Variants of an antibody Fv against a TonB C-terminal domain-containing protein

The target was a TonB C-terminal domain-containing protein from Pseudoalteromonas.

Target sequence: MKIQLLIGLLILGSCWGAAAKTVYADIKSTQLSPSIETSIWQKKGNITPKYPLALAKRKLAGCTVFKVMVDADGKTDDIEQIASIPSKKLAKHAKQLIKSWQWSPVDTQHLGREEKLMRIDFCLGGADLADAQMRCEAQAKLDCE

Starting Fv: VH: QVQLQESGPGLVKPSETLSLTCTVSGFSVSDYAHHWVRQAPGKGLEWLGVITTRGLAFYNTPFTSRLTISVDTSKNQFSLKLSSVTAADTAVYYCAREYDDYFDHWGQGTLVTVSS VL: EIVLTQSPDFQSVTPKEKVTITCRASQSVVTSLHWYQQKPDQSPKLLIKHATKLASGIPSRFSGSGSGTDFTLTINSLEAEDAATYYCQQARYLPLTFGQGTKLEIK

Predicted complex (target, then binder):
Amino acid sequence: MKIQLLIGLLILGSCWGAAAKTVYADIKSTQLSPSIETSIWQKKGNITPKYPLALAKRKLAGCTVFKVMVDADGKTDDIEQIASIPSKKLAKHAKQLIKSWQWSPVDTQHLGREEKLMRIDFCLGGADLADAQMRCEAQAKLDCE
Amino acid sequence: QVQLQESGPGLVKPSETLSLTCTVSGFSVSDYAHHWVRQAPGKGLEWLGVITTRGLAFYNTPFTSRLTISVDTSKNQFSLKLSSVTAADTAVYYCAREYDDYFDHWGQGTLVTVSS
Amino acid sequence: EIVLTQSPDFQSVTPKEKVTITCRASQSVVTSLHWYQQKPDQSPKLLIKHATKLASGIPSRFSGSGSGTDFTLTINSLEAEDAATYYCQQARYLPLTFGQGTKLEIK
Repeated sequence: MKIQLLIGLLILGSCWGAAAKTVYADIKSTQLSPSIETSIWQKKGNITPKYPLALAKRKLAGCTVFKVMVDADGKTDDIEQIASIPSKKLAKHAKQLIKSWQWSPVDTQHLGREEKLMRIDFCLGGADLADAQMRCEAQAKLDCE
Repeated sequence: QVQLQESGPGLVKPSETLSLTCTVSGFSVSDYAHHWVRQAPGKGLEWLGVITTRGLAFYNTPFTSRLTISVDTSKNQFSLKLSSVTAADTAVYYCAREYDDYFDHWGQGTLVTVSS
Repeated sequence: EIVLTQSPDFQSVTPKEKVTITCRASQSVVTSLHWYQQKPDQSPKLLIKHATKLASGIPSRFSGSGSGTDFTLTINSLEAEDAATYYCQQARYLPLTFGQGTKLEIK
């Protein structure tokens, strides 16, 4: 009847603080149309998008789709929201990202106005950064609905 | 009145873990996001990470493998652990409270020296 | 990460002068740009929030302007107590970043 005291002392040694859940984030852009091979304009550079603090604080992730008009000078002329799932807040931040894009011609001999359908995925989660990137690539292949 | 106060050892040996606590008063630690910022002697401010009101942590890229931020609501505290420290981790460490997206209150700072 | 470049790094100024400090962001942070004042051996103190709005208790000789990538902190009629290092900070995107600082000294 006295063995129970030793077991109780071991249980009382539990941790007093709670570690926060570490969260990894990634953003992936995908050109849905036209195909890369038939594009007039390609996105210039390889700048990695940064996750908005406002979205991170709300644990807000998802997908967005936009119609993007690129004029004959390679300037973004119009950005029309098509989808923002699950929250319109994603589209607000995605639009700012699209405004930052610069375009270069695929072929300098063939310039012109081009309508693009662009998808931007906001991804949270994963065991590490590499896993988070793989999960975001997988998410980008699902329907944005 | 709103106050934040850092505490912890001022001297840490290389390869060991730097551990700091920020005690807050005048508000509940769980009602605001909180940040850690450091400043190497004679240098600028460097953001380390944040713990959100949802208990999620986001760390600056160089620190993702070494940094842990935690919260203890019962003590009204949040803390920082930085593992595998080197002389480059010598700095004044600040805790800060976030309001909206700016730091409206800061602790007084604590110097941590990494030396043999 | 978003790099914030302040100018100048250092300035020695006479009281009552107008002082202008600039902060340029490597990409747009819209108005999520804040200014902090750090006096010697003190913690930073919030000065300007959201590019243009004075923080509580800050004298009206301080003002901020700008949006997007180009921001300015202005001190109209500098006072001796304004000797400090000034930092801009962006809070639009993770990781949060600070400018390298601008140190003001009084002649």

All structures and binding effects described here were predicted by computation, and none was measured.

Round 1 tried H:A57W (H: and L: mark the binder's heavy and light chains, each numbered sequentially), and predicted affinity fell far below that of the incumbent, the best design so far. In CDR-H2, H:Ala57 had made backbone-to-backbone hydrogen bonds with target Lys21 and Val23. The variant could not be placed reliably, perhaps because an indole was too bulky to let the backbones pair.

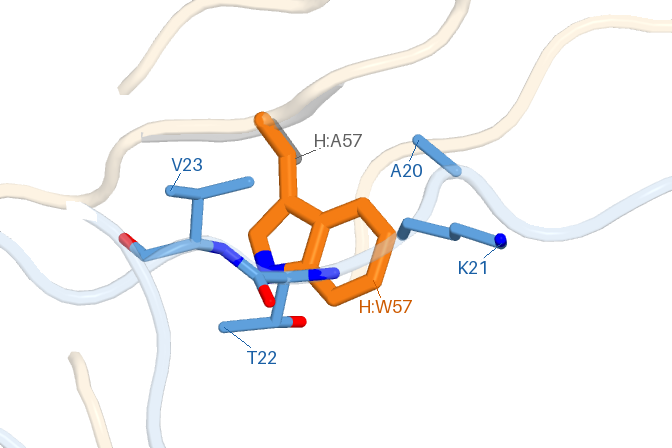
H:A57W overlaid on the incumbent's pose near target Lys21 and Val23, with the old side chain gray, the new one orange and target residues blue. Only one of the repeated predictions is pictured each time, with dashes for its possible hydrogen bonds; the text counts only contacts that most of the models share.

Round 2 assessed L:Y93T, and the binder was predicted to underperform the incumbent badly. L:Tyr93, in CDR-L3, had rested against target Lys50 and Pro52. No dependable complex emerged with threonine, which was probably too small to cover the same surface.

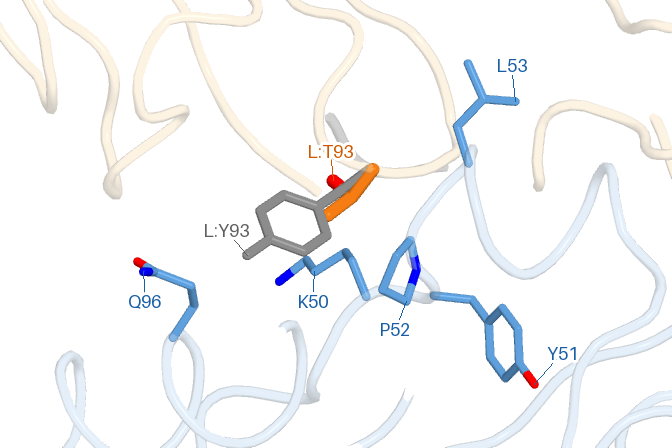
L:Y93T overlaid on the incumbent's pose, with target Lys50, Pro52 and Gln96.

Round 3 flagged L:Y93R for a large predicted loss of affinity. Arginine had the length that threonine lacked, yet its binding mode was also unresolved. It removed the ring from target Pro52 and may have added repulsion from target Lys50.

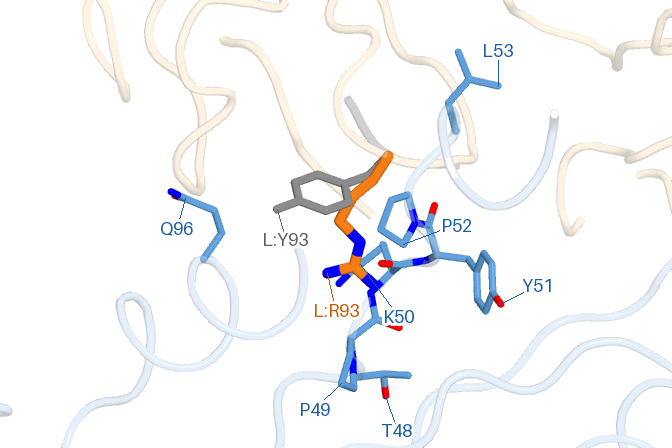
L:Y93R superposed on the incumbent's pose beside target Thr48 to Leu53 and Gln96.

Relative to the incumbent, L:Y93L in round 4 made the Fv a far poorer predicted binder. With no trustworthy pose even for leucine, hydrophobicity alone seemed insufficient. Target Lys50 and Pro52 may have needed tyrosine's flat aromatic face, a common partner for both.

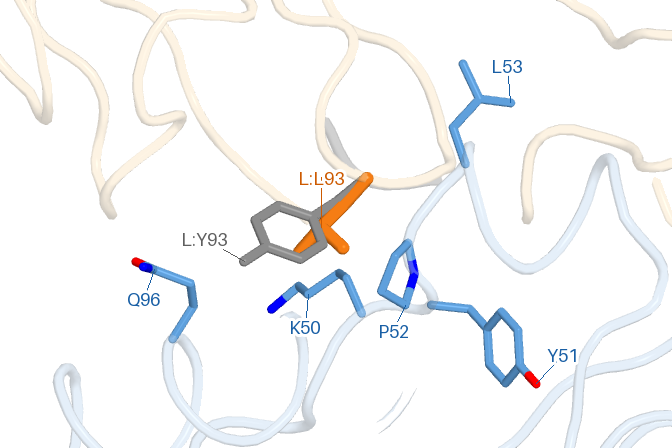
L:Y93L overlaid on the incumbent's pose near target Lys50, Pro52 and Gln96.

The L:L94H variant of round 5, set against the incumbent, was modelled as a much weaker binder. L:Leu94 in CDR-L3 had hydrogen-bonded to target Tyr51 through the two backbones and leaned on target Leu53. Histidine gave no convincing complex, and its polar, rigid ring was presumably a poor partner for that leucine.

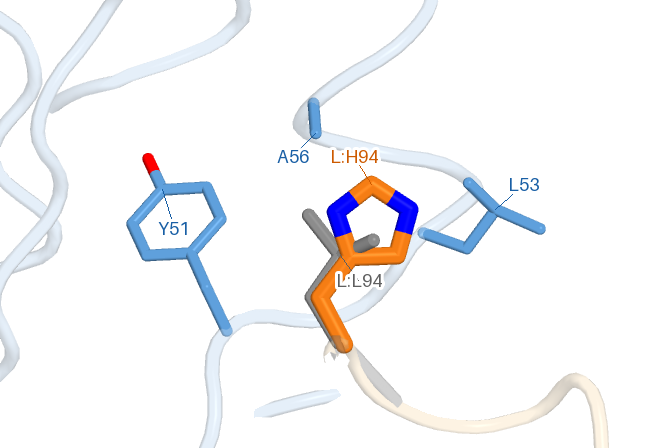
L:L94H superposed on the incumbent's pose, with target Tyr51, Leu53 and Ala56.

With L:Q27K in round 6, computed affinity dropped sharply from the incumbent's. L:Gln27 in CDR-L1 had only grazed target Ile47 and Lys50, yet the variant had no reliable placement. Repulsion between the lysines was possible, but such slight contacts did not explain so large a loss.

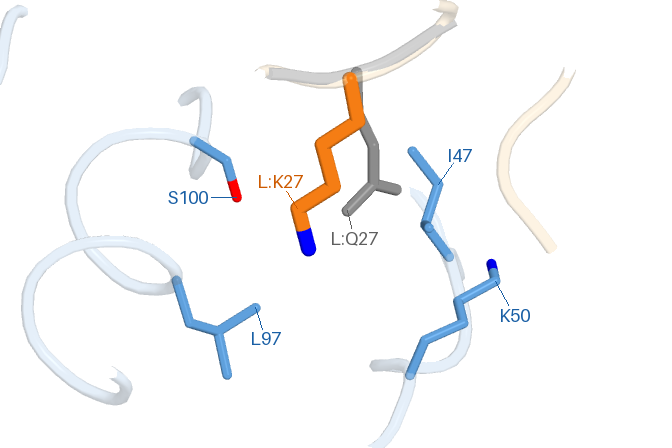
L:Q27K overlaid on the incumbent's pose near target Ile47 and Lys50.

Round 7 assessed H:A57E, which was predicted to perform far worse than the incumbent. The backbone pairing with target Lys21 and Val23 gave way to an uncertain pose. A nearby lysine was evidently no guarantee for an acid, perhaps because the carboxylate would have been partly buried.

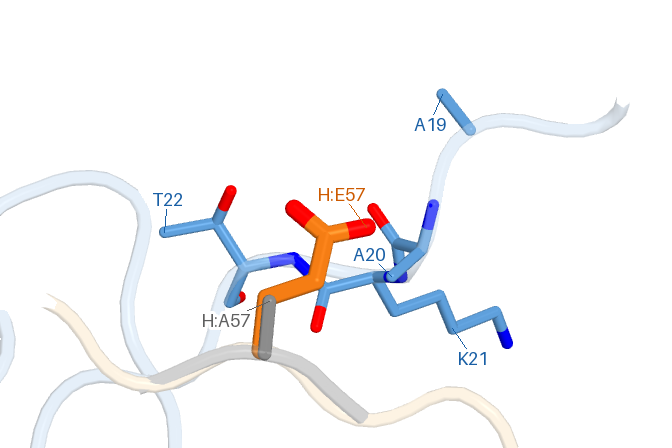
H:A57E superposed on the incumbent's pose alongside target Ala19 to Thr22.

Round 8 flagged L:R92E as a predicted affinity gain, and this variant became the incumbent. Both residues at this CDR-L3 position made the same backbone hydrogen bond with target Leu53, so direct contacts did not explain the gain. The likeliest reason was electrostatic, since a site carrying target Lys50, Lys57, Arg58 and Lys59 should suit an acid better than an arginine.

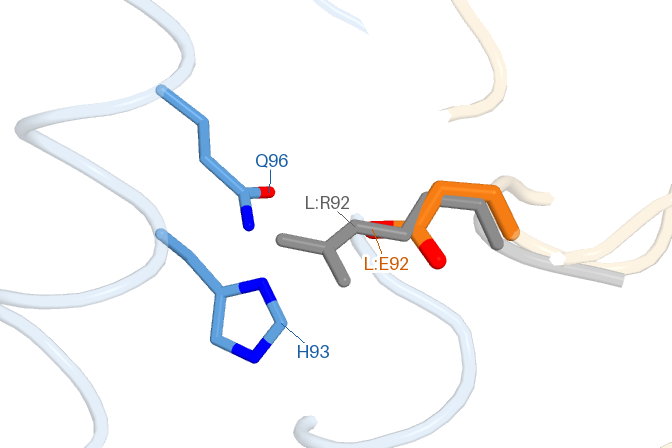
L:R92E with target His93 and Gln96.

Relative to the new incumbent, L:L54G in round 9 gave a roughly equivalent predicted binder and was not kept. Neither leucine nor glycine held a lasting target contact from this CDR-L2 position. Elsewhere, L:Tyr93 gained a hydrogen bond to target Gln96 and L:Leu96 met target Leu53, without evident benefit.

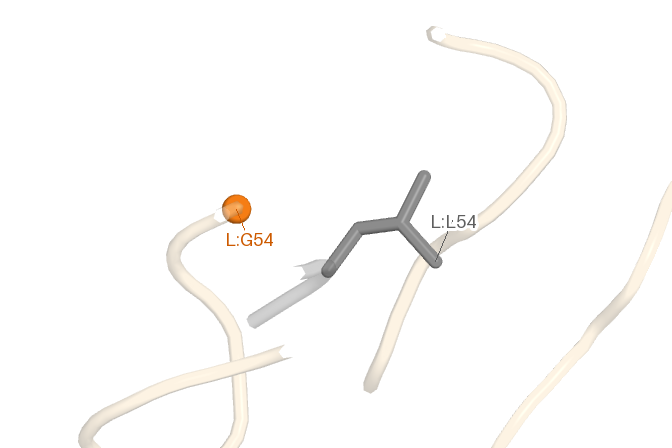
L:L54G, with no target residue near enough to be drawn.

The H:R54L variant of round 10, set against the incumbent, was a stronger predicted binder and replaced it. H:Arg54 in CDR-H2 had lain against target Arg58 and hydrogen-bonded to its backbone. Leucine lost the bond but kept the packing, while L:Leu96 picked up target Leu53. Removing a positive charge beside another arginine plausibly outweighed the lost bond.

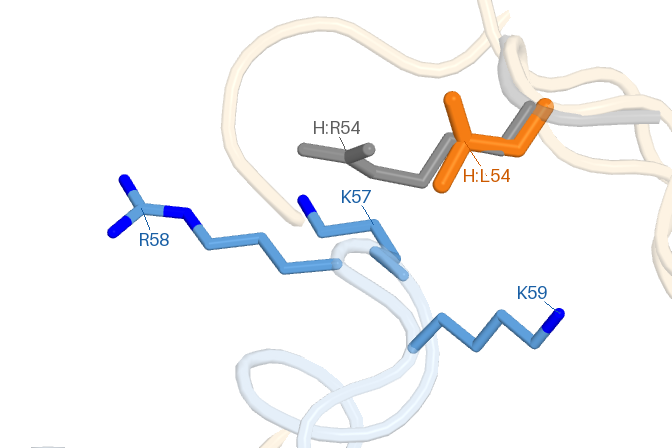
H:R54L beside target Lys57, Arg58 and Lys59.

With L:L94W in round 11, predicted affinity was greatly diminished versus the incumbent. Leucine's backbone bond to target Tyr51 and contact with target Leu53 gave way to a complex too uncertain to interpret. Taken with histidine, tryptophan suggested that rings fitted poorly here, even hydrophobic ones.

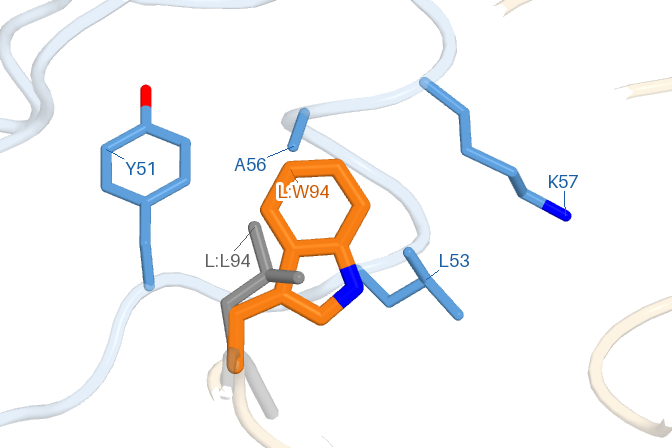
L:L94W overlaid on the incumbent's pose, with target Tyr51, Leu53, Ala56 and Lys57.

Round 12 assessed H:F58R, and the modelled binder fell far short of the incumbent. H:Phe58 in CDR-H2 had bridged target Val23, Ala56 and Leu124, a nonpolar patch assembled from a loop, a helix and a strand. Arginine yielded no credible pose, probably because that patch offered nothing to offset a buried charge.

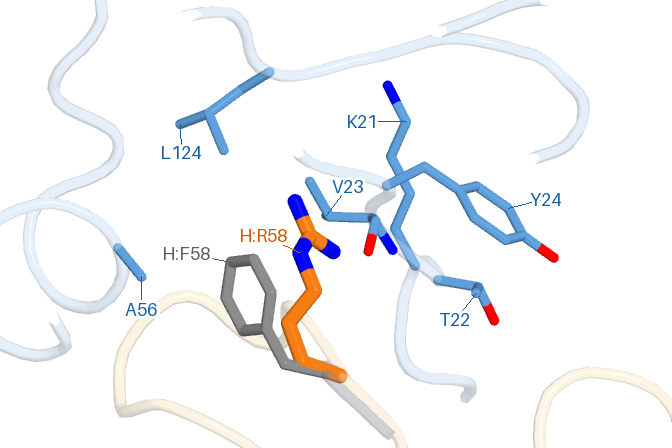
H:F58R superposed on the incumbent's pose among target Val23, Ala56 and Leu124.

Round 13 flagged H:E98D for a gain in predicted affinity, and the swap joined L:R92E and H:R54L in the incumbent. H:Glu98 in CDR-H3 had formed a salt bridge with target Lys57, which aspartate kept while also packing against that lysine. H:Asp101 gained its own salt bridge to target Lys57 and a contact with target Leu53, and L:Ile2 reached target Lys50, although H:Asp100 lost its backbone hydrogen bond to target Lys57. The shorter acid may have let the lysine settle between two carboxylates.

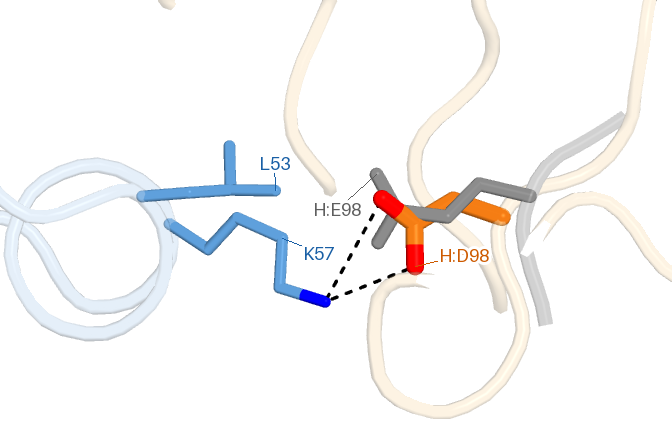
H:E98D with target Leu53 and Lys57.

Relative to that incumbent, H:A57I in round 14 left predicted binding about the same and was not adopted. Isoleucine preserved the backbone bonds to target Lys21 and Val23 and added packing against target Ala20 and Lys21. However, H:Ile51 lost its contact with target Ala20, and framework residues H:Ile69 and H:Val71 lost their backbone bonds to target Ala20 and Ala18, respectively. Moderate nonpolar bulk seemed to fit, but only by trading contacts.

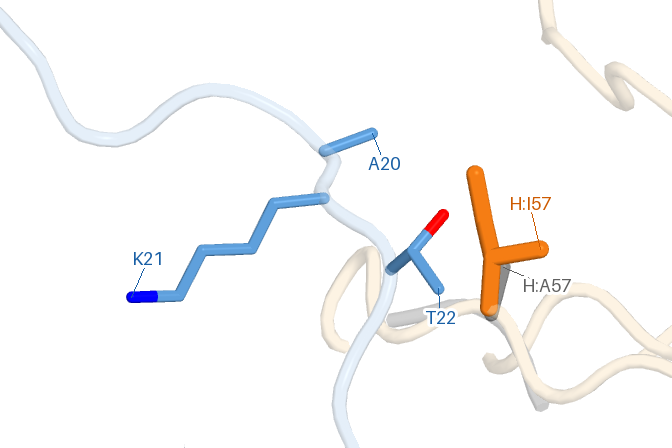
H:A57I beside target Ala20, Lys21 and Thr22.

The L:L96M variant of round 15 was predicted to be a weaker binder than the incumbent. Like leucine, methionine touched target Leu53 from CDR-L3. Elsewhere, H:Ser70 gained a contact with target Ala19, but packing was lost between H:Asp98 and target Lys57 and between L:Ile2 and target Lys50. The longer, more flexible side chain may have loosened the surrounding fit.

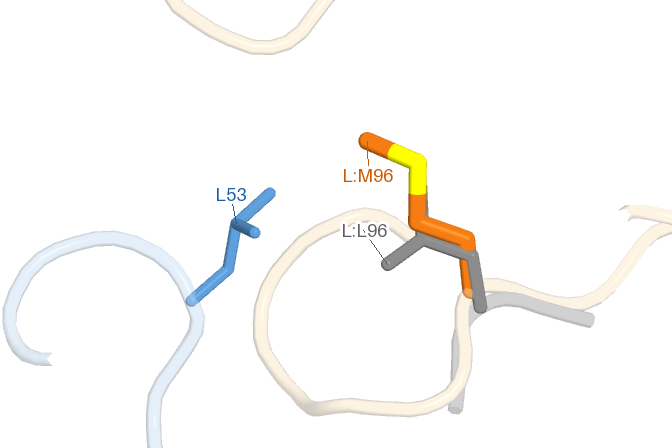
L:L96M with target Leu53.

With L:L94I in round 16, predicted affinity stayed near that of the incumbent, which remained in place. Isoleucine reproduced both the backbone bond to target Tyr51 and the packing against target Leu53. The position appeared to need an aliphatic side chain of about this size, with either branching pattern.

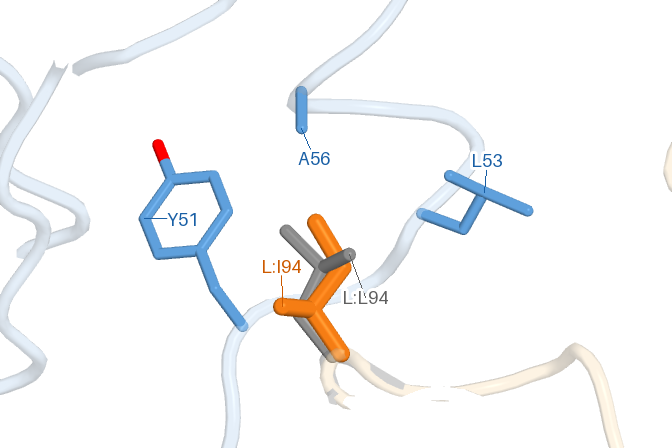
L:L94I with target Tyr51, Leu53 and Ala56.

The best design of the series carried L:R92E, H:R54L and H:E98D. It was predicted to bind far better than the starting Fv, and its interface was modelled with confidence.

Final Fv: VH: QVQLQESGPGLVKPSETLSLTCTVSGFSVSDYAHHWVRQAPGKGLEWLGVITTLGLAFYNTPFTSRLTISVDTSKNQFSLKLSSVTAADTAVYYCARDYDDYFDHWGQGTLVTVSS VL: EIVLTQSPDFQSVTPKEKVTITCRASQSVVTSLHWYQQKPDQSPKLLIKHATKLASGIPSRFSGSGSGTDFTLTINSLEAEDAATYYCQQAEYLPLTFGQGTKLEIK

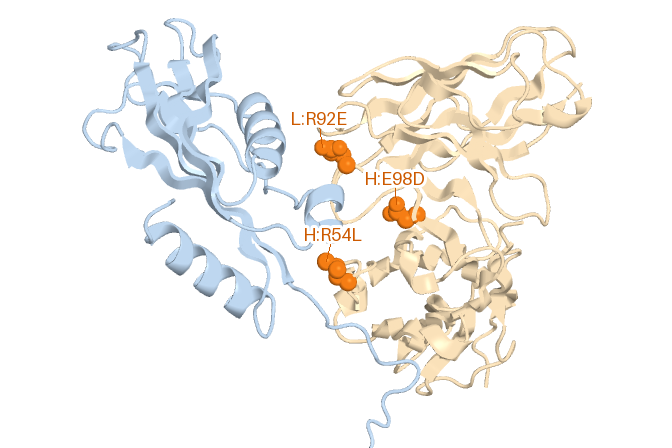
The final complex, with the target pale blue, the binder pale orange and the side chains changed by L:R92E, H:R54L and H:E98D as orange spheres.

Overall, the predictions favored a binder that paired its backbone with the target loop from Ala18 to Val23, through H:Gly55, H:Ala57, H:Ile69 and H:Val71. H:Ala57 could become isoleucine, but not tryptophan or glutamate. They favored aromatic rings at H:Phe58, on target Val23, Ala56 and Leu124, and at L:Tyr93, on target Lys50 and Pro52. Around target Leu53 they preferred branched aliphatic side chains, with L:Leu94 replaceable by isoleucine and L:Leu96 better than methionine.

For this basic site, the predictions also favored a less positive binder, with glutamate at L:92, leucine at H:54, and the short acid H:Asp98 sharing target Lys57 with H:Asp101. The swaps to avoid were those that removed either aromatic anchor, put a ring in place of L:Leu94, or added positive charge at the interface, even at a position as peripheral as L:Gln27.